Scientist: The target is dihydroneopterin aldolase from Azospirillaceae: MNDQNLRILIKQVAVDLPLGVPPAATPCLFSLTLETDITGPFLGDTDDLHITIDYSRIVRHILQVLPGQGPFADAATVAEAVLVYVTAFDERITGQHLWMQAGHLELERNWRRGT

The starting antibody Fv, with heavy (HC) and light (LC) chains each numbered sequentially, is: VH: QVQLVQSGAEVKKPGSSVKVSCKASGGSPNSRLTSWVRQAPGQGLEWMGWINTVYGYANYAQKFQGRVIITADESSNTAYMELNSLKSEDTAVYYCAKGPGYKDSDGLYKSLPEFDIWGQGTMVTVSS VL: DIVLTQTPLSLPVSLGDQASISCRSSQSLLHSDGNNYLHWYLQKPGQSPKLLIYKASNRASGVPDRFSGSGSGTDFTLKISRVEAEDLGVYFCSQSDEYTPLTFGAGTKLELK

The predicted pose of the binder on its target:
């Protein structure tokens, strides 16, 4: 069977964030993989956003809102802020994998609905 | 036991590009950043940037932003540094370097930049 | 960016002398874990740099005990108790914060008088 649930990849979202104690402007990079319960062929000419997830709003949140939620004590606190936002963004998101790099630090977080 | 082996010396014309390779063998899987450092003849060391070789994410020193592209091929354990729009001032030895790495109990990877492993260096000469 | 200022830029010595090299940072390198993230390298002529001291005072593997590092915060010193011919070359300090870009000092050339 070639039909799969829709999976959304958001790669290489770069933003400077105030990290550390004392805070310093830190280049950060985010990549997210969103698992959804949306099924069926994703090819076609429909523009109905009701069928898909408007992940551009997630990108804008990371770029424009997240910096103002700082300063952040560490990379783990940043990752939690992103996970909380994405978890609440659309109930059709059933899982997420977050990867981030902040300076020399790298971390991954996984979340699945119902666990 | 970790070795970084770089590609051979190059002679380039102004305005062209160069791509230097750095192949890693051995070493800790937890050390996931490879840095590039250059040294013009008779000059000091200048950090250019690093790459996370697992995720292909690079970060660049401000001086090189826009002229350098650092990439990696995880399957071959090789990092690449490409420097574009070469000028005579880019004549230098280019090094790749790595430090120790570890993963803590919370899944945080830390690639330490106290470089205990260096490539042999690649001389790039830009001559008019 | 954090600026590292090394002094002197050239240090003439006789074999057997004690040598002392300074590195001053524009910002404190003392981390909340109690470590100072300042490192020292030696580059001998025609060779790649070699790590000597990491985190201000720890000797790297295989480094003789005549090398010692000290200092905290913004002021750091590398000492060589008895200079040998194999110690000649250029010494660089570097800094590595978890969240800031790497930088190097300009270097100190240790050379025979």
């Amino acid at each position: 069977m070639n039909d799969q649930n829709l999976r959304i990849l958001i790669k290489q979202v770069a933003v400077d964030l105030p990290l550390g104690v004392p805070p310093a402007a830190t280049p950060c990079l985010f990549s997210l993989t969103l698992e959804t319960d949306i099924t069926g062929p994703f090819l076609g000419d429909t523009d109905d956003l009701h069928i898909t997830i408007d992940y551009s709003r997630i990108v804008r949140h990371i770029l424009q809102v997240l910096p103002g939620q700082g300063p952040f004590a560490d990379a783990a606190t940043v990752a939690e802020a992103v996970l909380v936002y994405v978890t609440a963004f659309d109930e059709r998101i059933t899982g997420q994998h977050l990867w981030m790099q902040a300076g020399h630090l790298e971390l991954e977080r996984n979340w699945r609905r119902g666990t | 036991q970790v070795q970084l082996v770089q590609s051979g010396a190059e002679v380039k014309k102004p305005g062209s590009s160069v791509k230097v390779s750095c192949k890693a063998s051995g070493g800790s899987p937890n050390s996931r950043l490879t840095s590039w450092v250059r040294q013009a003849p008779g000059q000091g060391l200048e950090w250019m940037g690093w790459i996370n070789t697992v995720y292909g994410y690079a970060n660049y020193a401000q001086k090189f932003q826009g002229r350098v592209i650092i990439t990696a091929d995880e399957s071959s354990n090789t990092a690449y540094m490409e420097l574009n729009s070469l000028k005579s001032e880019d004549t230098a030895v280019y090094y790749c370097a790595k430090g120790p790495g570890y993963k803590d109990s919370d899944g945080l990877y830390k690639s330490l930049p106290e470089f205990d492993i260096w490539g042999q260096g690649t001389m790039v000469t830009v001559s008019s | 960016d954090i600026v590292l200022t090394q002094t002197p830029l050239s240090l003439p010595v006789s074999l057997g002398d004690q040598a002392s090299i300074s590195c001053r940072s524009s910002q404190s390198l003392l981390h909340s874990d109690g470590n100072n993230y300042l490192h020292w390298y030696l580059q001998k002529p025609g060779q790649s740099p070699k790590l000597l001291i990491y985190k201000a005072s720890n000797r790297a593997s295989g480094v003789p005990d005549r090398f010692s590092g000290s200092g905290s915060g913004t002021d750091f010193t590398l000492k060589i108790s008895r200079v040998e011919a194999e110690d000649l070359g250029v010494y660089f300090c570097s800094q590595s914060d978890e969240y800031t870009p790497l930088t190097f000092g300009a270097g100190t050339k240790l050379e025979l008088k």

Colleague: All structures and outcomes here come from comparing computed models, not from measurements.

Scientist: The first variant swaps HC Arg32 to Lys and LC Tyr99 to Ile. The arginine salt-bridges target Glu106; the tyrosine contacts target Leu19, Gly20, Thr26, Ala75, Ala102 and Leu105. Does binding improve?

Colleague: No, it's predicted to be far worse, with no reliable pose. Ile may be too small to replace the ring, but either swap could be responsible.

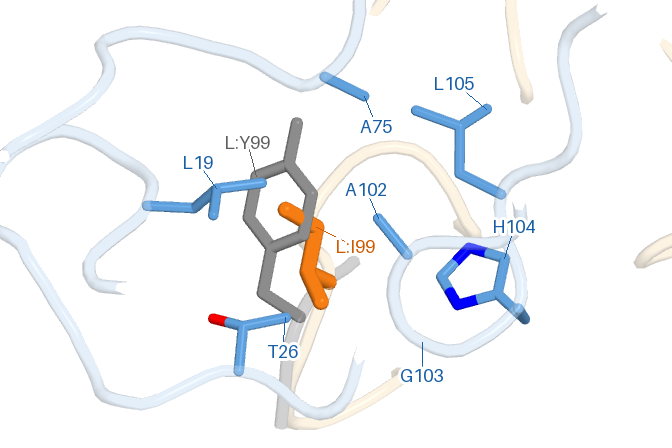
LC Tyr99 to Ile near target Leu19, Thr26 and Leu105, with the old side chain gray, the new orange and target residues blue. Here and below, any dashes link polar atoms that lie close in one sampled model; some don't hold up in repeat predictions, and the text doesn't count them.

Scientist: Back to the start: HC Gly56 to Thr and LC Glu98 to Ile. The glycine has no steady contact; the glutamate pairs backbones with target His104 and touches Leu105. Will this bind worse?

Colleague: Yes, predicted binding falls. The pose is uncertain, so contacts can't explain why.

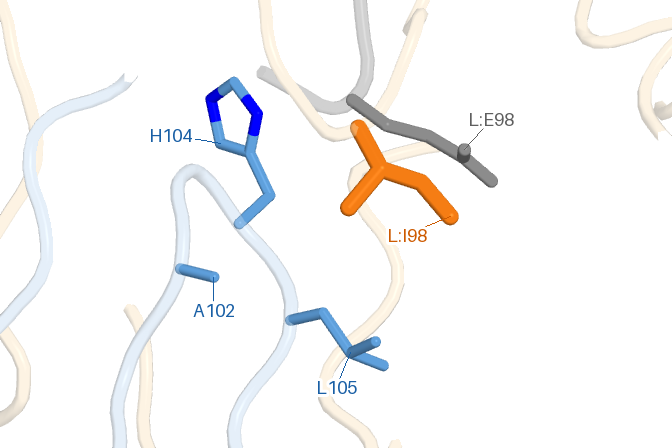
LC Glu98 to Ile near target Ala102, His104 and Leu105.

Scientist: What do LC Glu98 to Asp and HC Tyr109 to Arg do to affinity? That tyrosine pairs backbones with target Glu106 and rests against it.

Colleague: They raise predicted affinity, making this the current lead. Both keep their contacts, and LC Asp98 adds a hydrogen bond to target His104, though HC Tyr55 loses one to Glu108. HC Arg109 may also suit the acidic Glu106; the credit can't be divided.

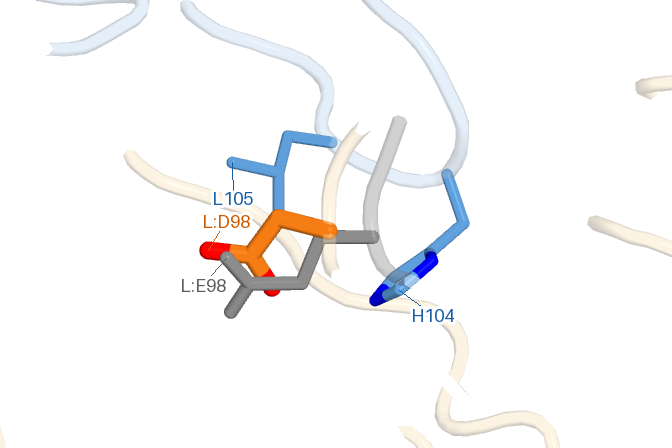
LC Glu98 to Asp beside target His104 and Leu105.

Scientist: HC Lys110, in CDR-H3, lies against target Leu105. Is Lys110 to Asp an improvement?

Colleague: Yes, a predicted improvement, and it becomes the current lead. Asp keeps that contact and hydrogen-bonds to target His104, as the LC Ser96 backbone now does. A short carboxylate probably suits the histidine better than a positive amine.

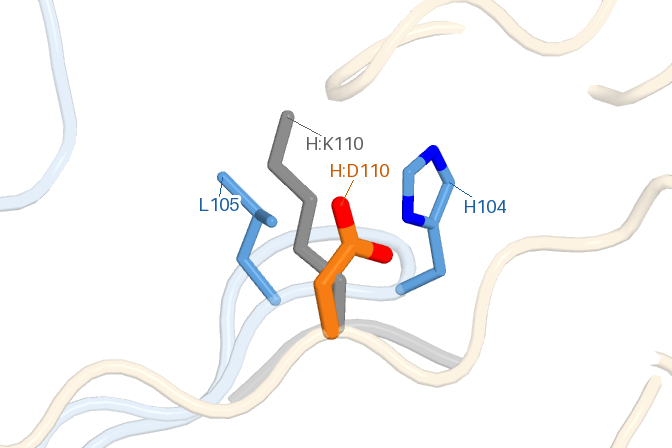
HC Lys110 to Asp beside target His104 and Leu105.

Scientist: HC Trp50 covers target Gly103 and His104. Does Trp50 to Thr weaken binding?

Colleague: Yes, sharply, in the prediction. Thr only grazes target His104, and HC Leu33 loses hold of it. New contacts elsewhere don't compensate, probably because this loop needs the broad ring.

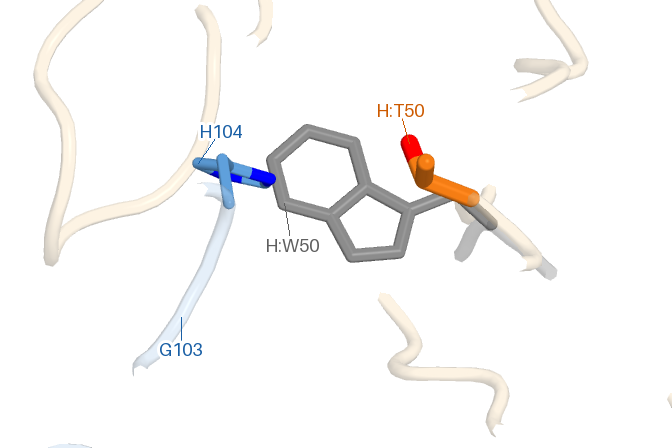
HC Trp50 to Thr beside target Gly103 and His104.

Scientist: How do HC Asp106 to Glu and LC Ser96 to Gln affect affinity? Their backbones bond to target Arg109 and His104, respectively.

Colleague: Predicted affinity barely moves, so neither is kept. HC Glu106 retains the backbone bond, while LC Gln96 trades its bond for packing against target His104, perhaps an even exchange.

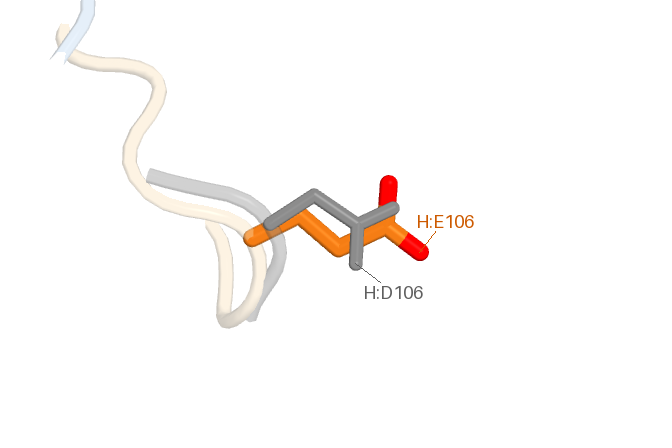
HC Asp106 to Glu, with no target residue close enough to draw.

Scientist: Next, HC Tyr57 to Phe and LC Tyr99 to Thr. The first touches target Leu29 and Gln101; the second fills the patch around Leu19 and Thr26. Any improvement?

Colleague: No, a predicted regression. HC Phe57 meets target Gln12, Leu29 and Trp99, but LC Thr99 merely brushes residues 24 to 26. The vacated patch is the likelier cause.

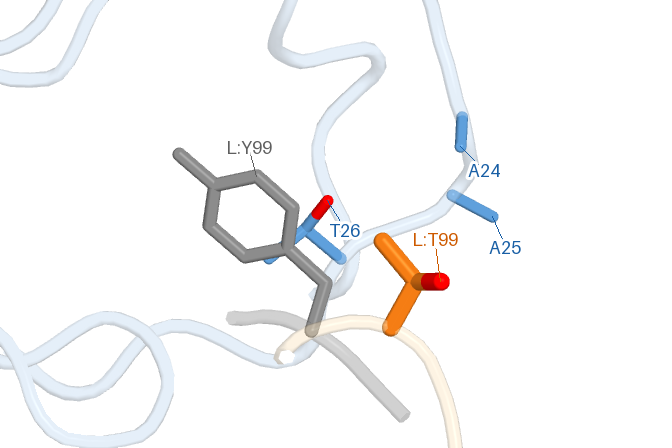
LC Tyr99 to Thr near target Ala24, Ala25 and Thr26, with the old binder overlaid on the new pose.

Scientist: Now HC Tyr57 to Phe with HC Tyr55 to Arg and LC Leu102 to Pro. Tyr55 leans on target Trp99; the leucine has no steady contact. Is binding worse?

Colleague: No, it's predicted to be better, and all three enter the current lead. HC Arg55 keeps target Trp99, salt-bridges Glu108 and bonds to Gln12 through its own backbone. HC Phe57 adds target Pro27 and Cys28, while LC Pro102 makes no steady contact. Charge pairing and broader packing plausibly outweigh the lost bond from LC Asp98 to target His104.

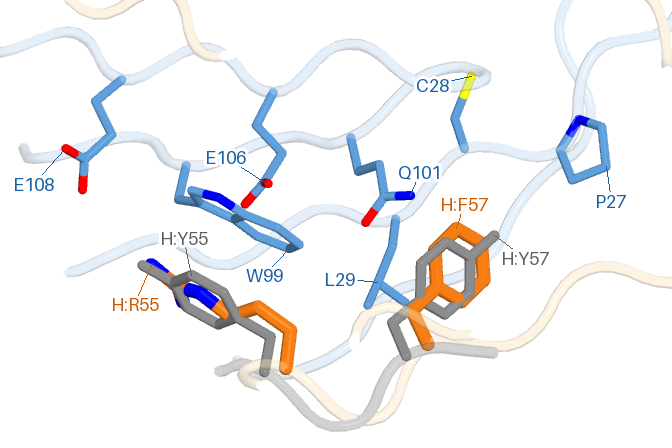
HC Tyr57 to Phe and HC Tyr55 to Arg near target Pro27, Leu29, Trp99 and Glu108.

Scientist: What about HC Phe57 to Tyr with HC Asp110 to Phe? They hold target Pro27 through Leu29 plus Gln101, and His104 plus Leu105, respectively.

Colleague: Predicted affinity drops steeply. HC Tyr57 gives up target Pro27 and Cys28, and HC Phe110 keeps Leu105 but cannot hydrogen-bond to His104. Both losses may matter.

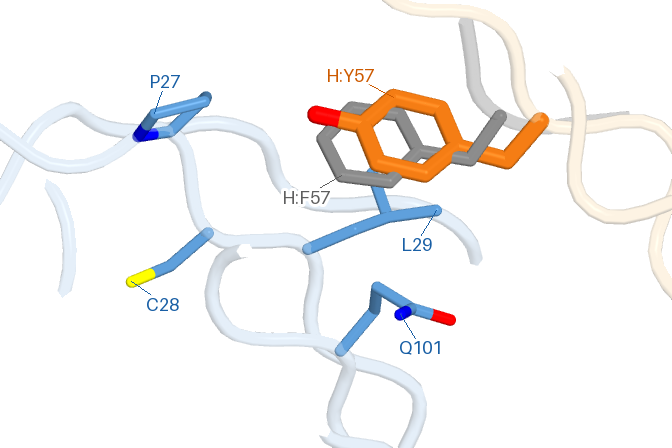
HC Phe57 to Tyr near target Pro27, Cys28, Leu29 and Gln101.

Scientist: Consider HC Leu108 to Asp, Asp110 to Thr and Leu112 to Ile. Leu108 nestles against target Leu105 and Leu107, Asp110 bonds to His104, and Leu112 has no steady contact. Is that better?

Colleague: No, the prediction is much worse. HC Asp108 salt-bridges target Arg109 but loses Leu105, HC Thr110 hardly reaches His104, and HC Ile112 adds no contact. Two CDR-H3 backbone bonds also vanish, suggesting the loop sits less snugly.

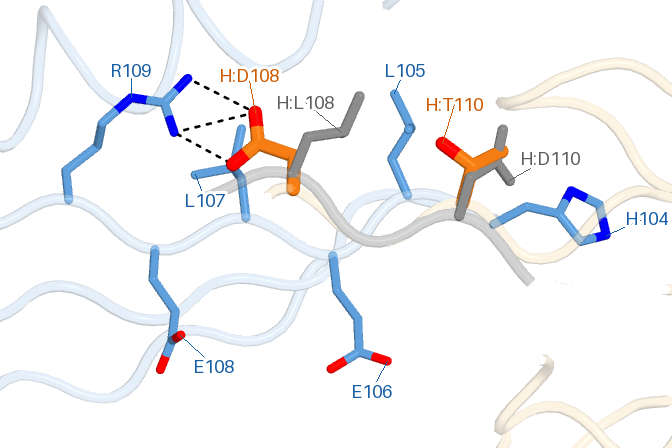
HC Leu108 to Asp and HC Asp110 to Thr along target His104 through Arg109.

Scientist: Then HC Leu33 to Ala, HC Leu108 to Tyr and LC Tyr99 to Met. They touch target His104, the Leu105 and Leu107 pair, and the Leu19 patch, respectively. Does binding suffer?

Colleague: Yes, heavily, according to the prediction, and no dependable pose emerges. Three packing residues change together, so none can be singled out.

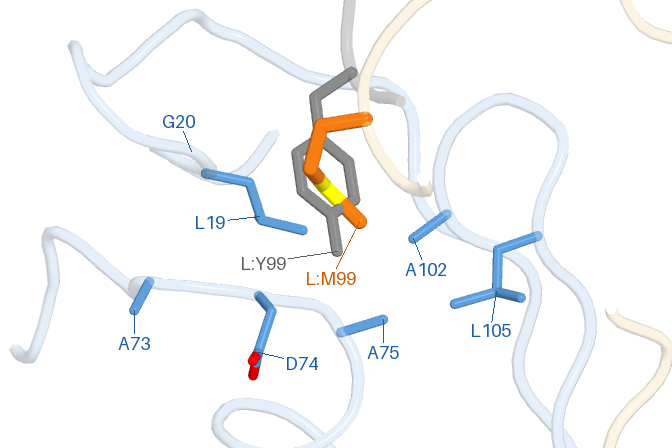
LC Tyr99 to Met near target Leu19, Gly20, Ala75 and Leu105.

Scientist: What does HC Arg32 to Tyr do, given that arginine's salt bridge to target Glu106?

Colleague: It leaves predicted affinity about level, and the current lead stays. Tyr scarcely touches target Glu106, so the bridge seems dispensable, perhaps because HC Asn52 and Arg109 also engage that glutamate.

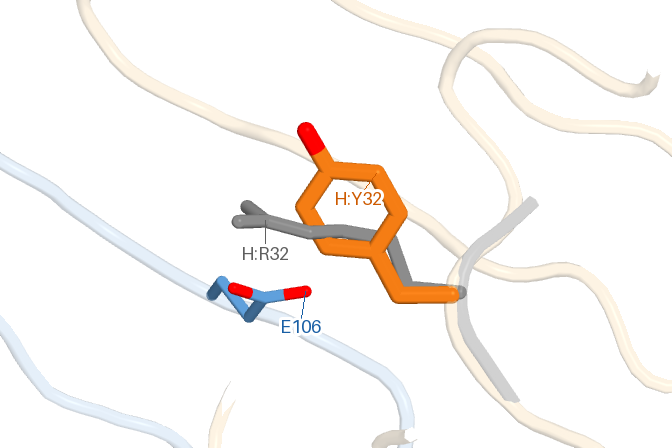
HC Arg32 to Tyr beside target Glu106.

Scientist: Do HC Phe57 to Met and HC Arg109 to Phe help? The ring lies over target Pro27 through Leu29, and the arginine against Glu106.

Colleague: No, modelled binding declines. HC Met57 keeps target Leu29 but shifts toward Gln12 and Trp99. HC Phe109 preserves the contacts without the charge. Either the lost ring or the lost charge could explain it.

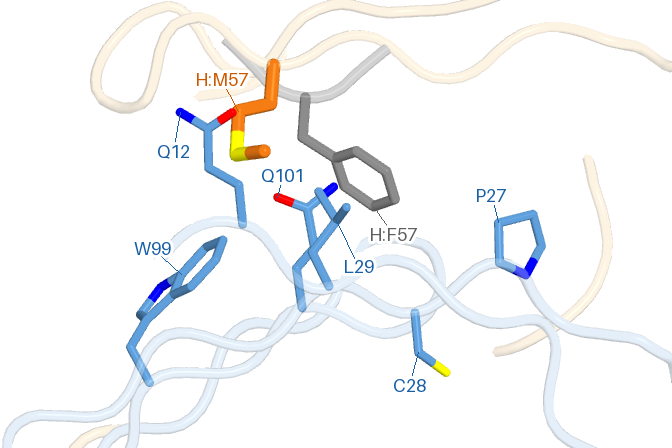
HC Phe57 to Met near target Gln12, Pro27, Leu29 and Trp99.

Scientist: Are HC Arg55 to Tyr and HC Arg109 to Leu worse? Those arginines face target Glu108 and Glu106.

Colleague: Yes, predicted binding is far weaker. The salt bridge to target Glu108 disappears, while their other contacts persist. Removing two positive charges beside two glutamates probably costs attraction.

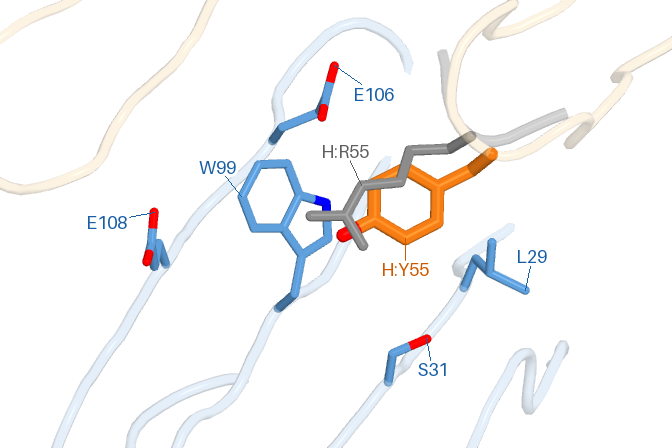
HC Arg55 to Tyr near target Trp99, Glu106 and Glu108.

Scientist: What does LC Tyr99 to Gln do alone? The tyrosine spans the Leu19 patch and hydrogen-bonds to target Thr26 and Ala75.

Colleague: It greatly reduces predicted affinity. Gln touches only target Leu19 and Thr26, and both bonds go. The site apparently needs the ring's bulk and its hydroxyl's reach, consistent with the Ile, Thr and Met variants.

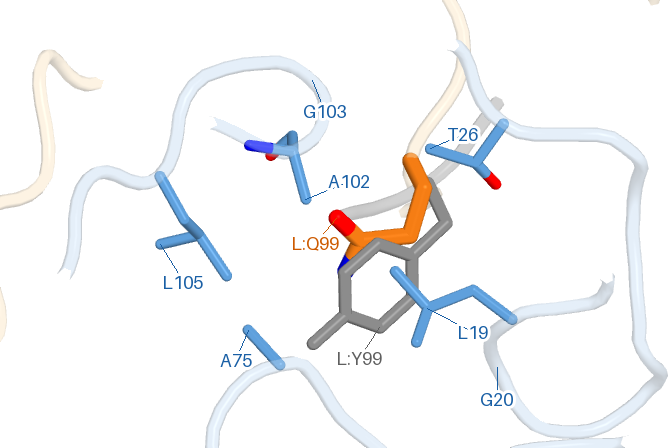
LC Tyr99 to Gln near target Leu19, Thr26, Ala75 and Leu105.

Scientist: LC Ser96 bonds to target His104 through its backbone. Is Ser96 to Ala an improvement?

Colleague: No, predicted binding weakens. Ala makes no steady contact, and LC Gln27 loses target Pro22. Since Gln was tolerated here in an earlier pair, a polar side chain may help position CDR-L3.

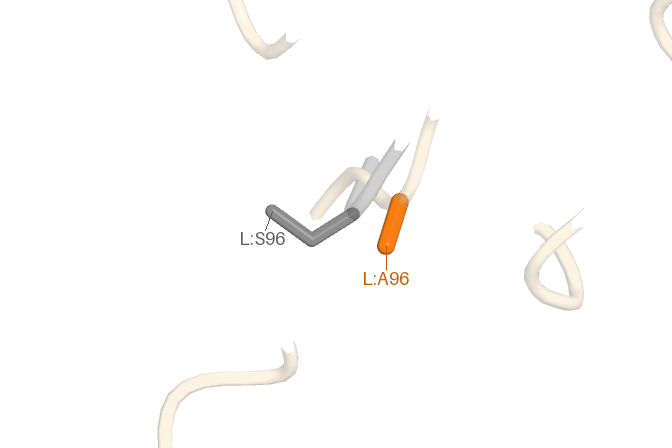
LC Ser96 to Ala, with no target residue close enough to draw.

Scientist: Which design comes out best overall?

Colleague: The current lead, carrying HC Arg55, Phe57, Arg109 and Asp110 with LC Asp98 and Pro102. It has a confident modelled interface and is predicted to bind far better than the start: VH: QVQLVQSGAEVKKPGSSVKVSCKASGGSPNSRLTSWVRQAPGQGLEWMGWINTVRGFANYAQKFQGRVIITADESSNTAYMELNSLKSEDTAVYYCAKGPGYKDSDGLRDSLPEFDIWGQGTMVTVSS VL: DIVLTQTPLSLPVSLGDQASISCRSSQSLLHSDGNNYLHWYLQKPGQSPKLLIYKASNRASGVPDRFSGSGSGTDFTLKISRVEAEDLGVYFCSQSDDYTPPTFGAGTKLELK

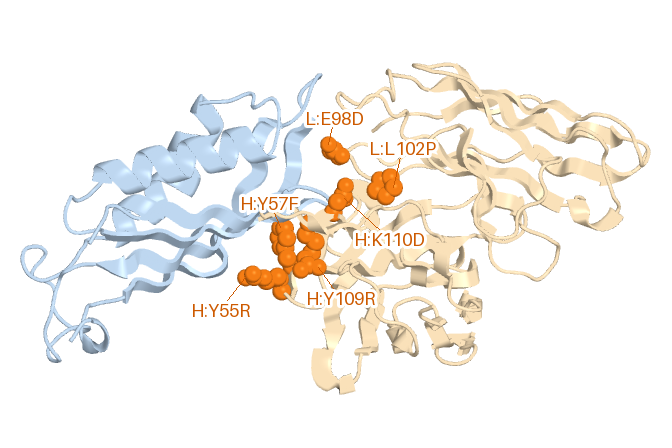
The final complex, with the target pale blue, the binder pale orange and changed side chains as orange spheres.

Scientist: So what does this target want from a binder?

Colleague: The predictions favor CDR-H3 backbone pairing along target His104 through Arg109, with His104 surrounded by bulky HC Trp50, acidic HC Asp110 and a polar LC residue 96. They also favor LC Tyr99 filling the patch around target Leu19, Thr26 and Ala75. Single swaps support those four positions.

Combined swaps suggest arginines at HC 55 and 109 facing the target's glutamates, Phe at HC 57 over target Pro27 through Leu29, and Leu at HC 108 against the target's leucines. HC 32 and 106 look more forgiving. Avoid shrinking HC Trp50 or LC Tyr99, removing both arginines, or giving up the hydrogen bonds to target His104 from HC Asp110 and LC Ser96.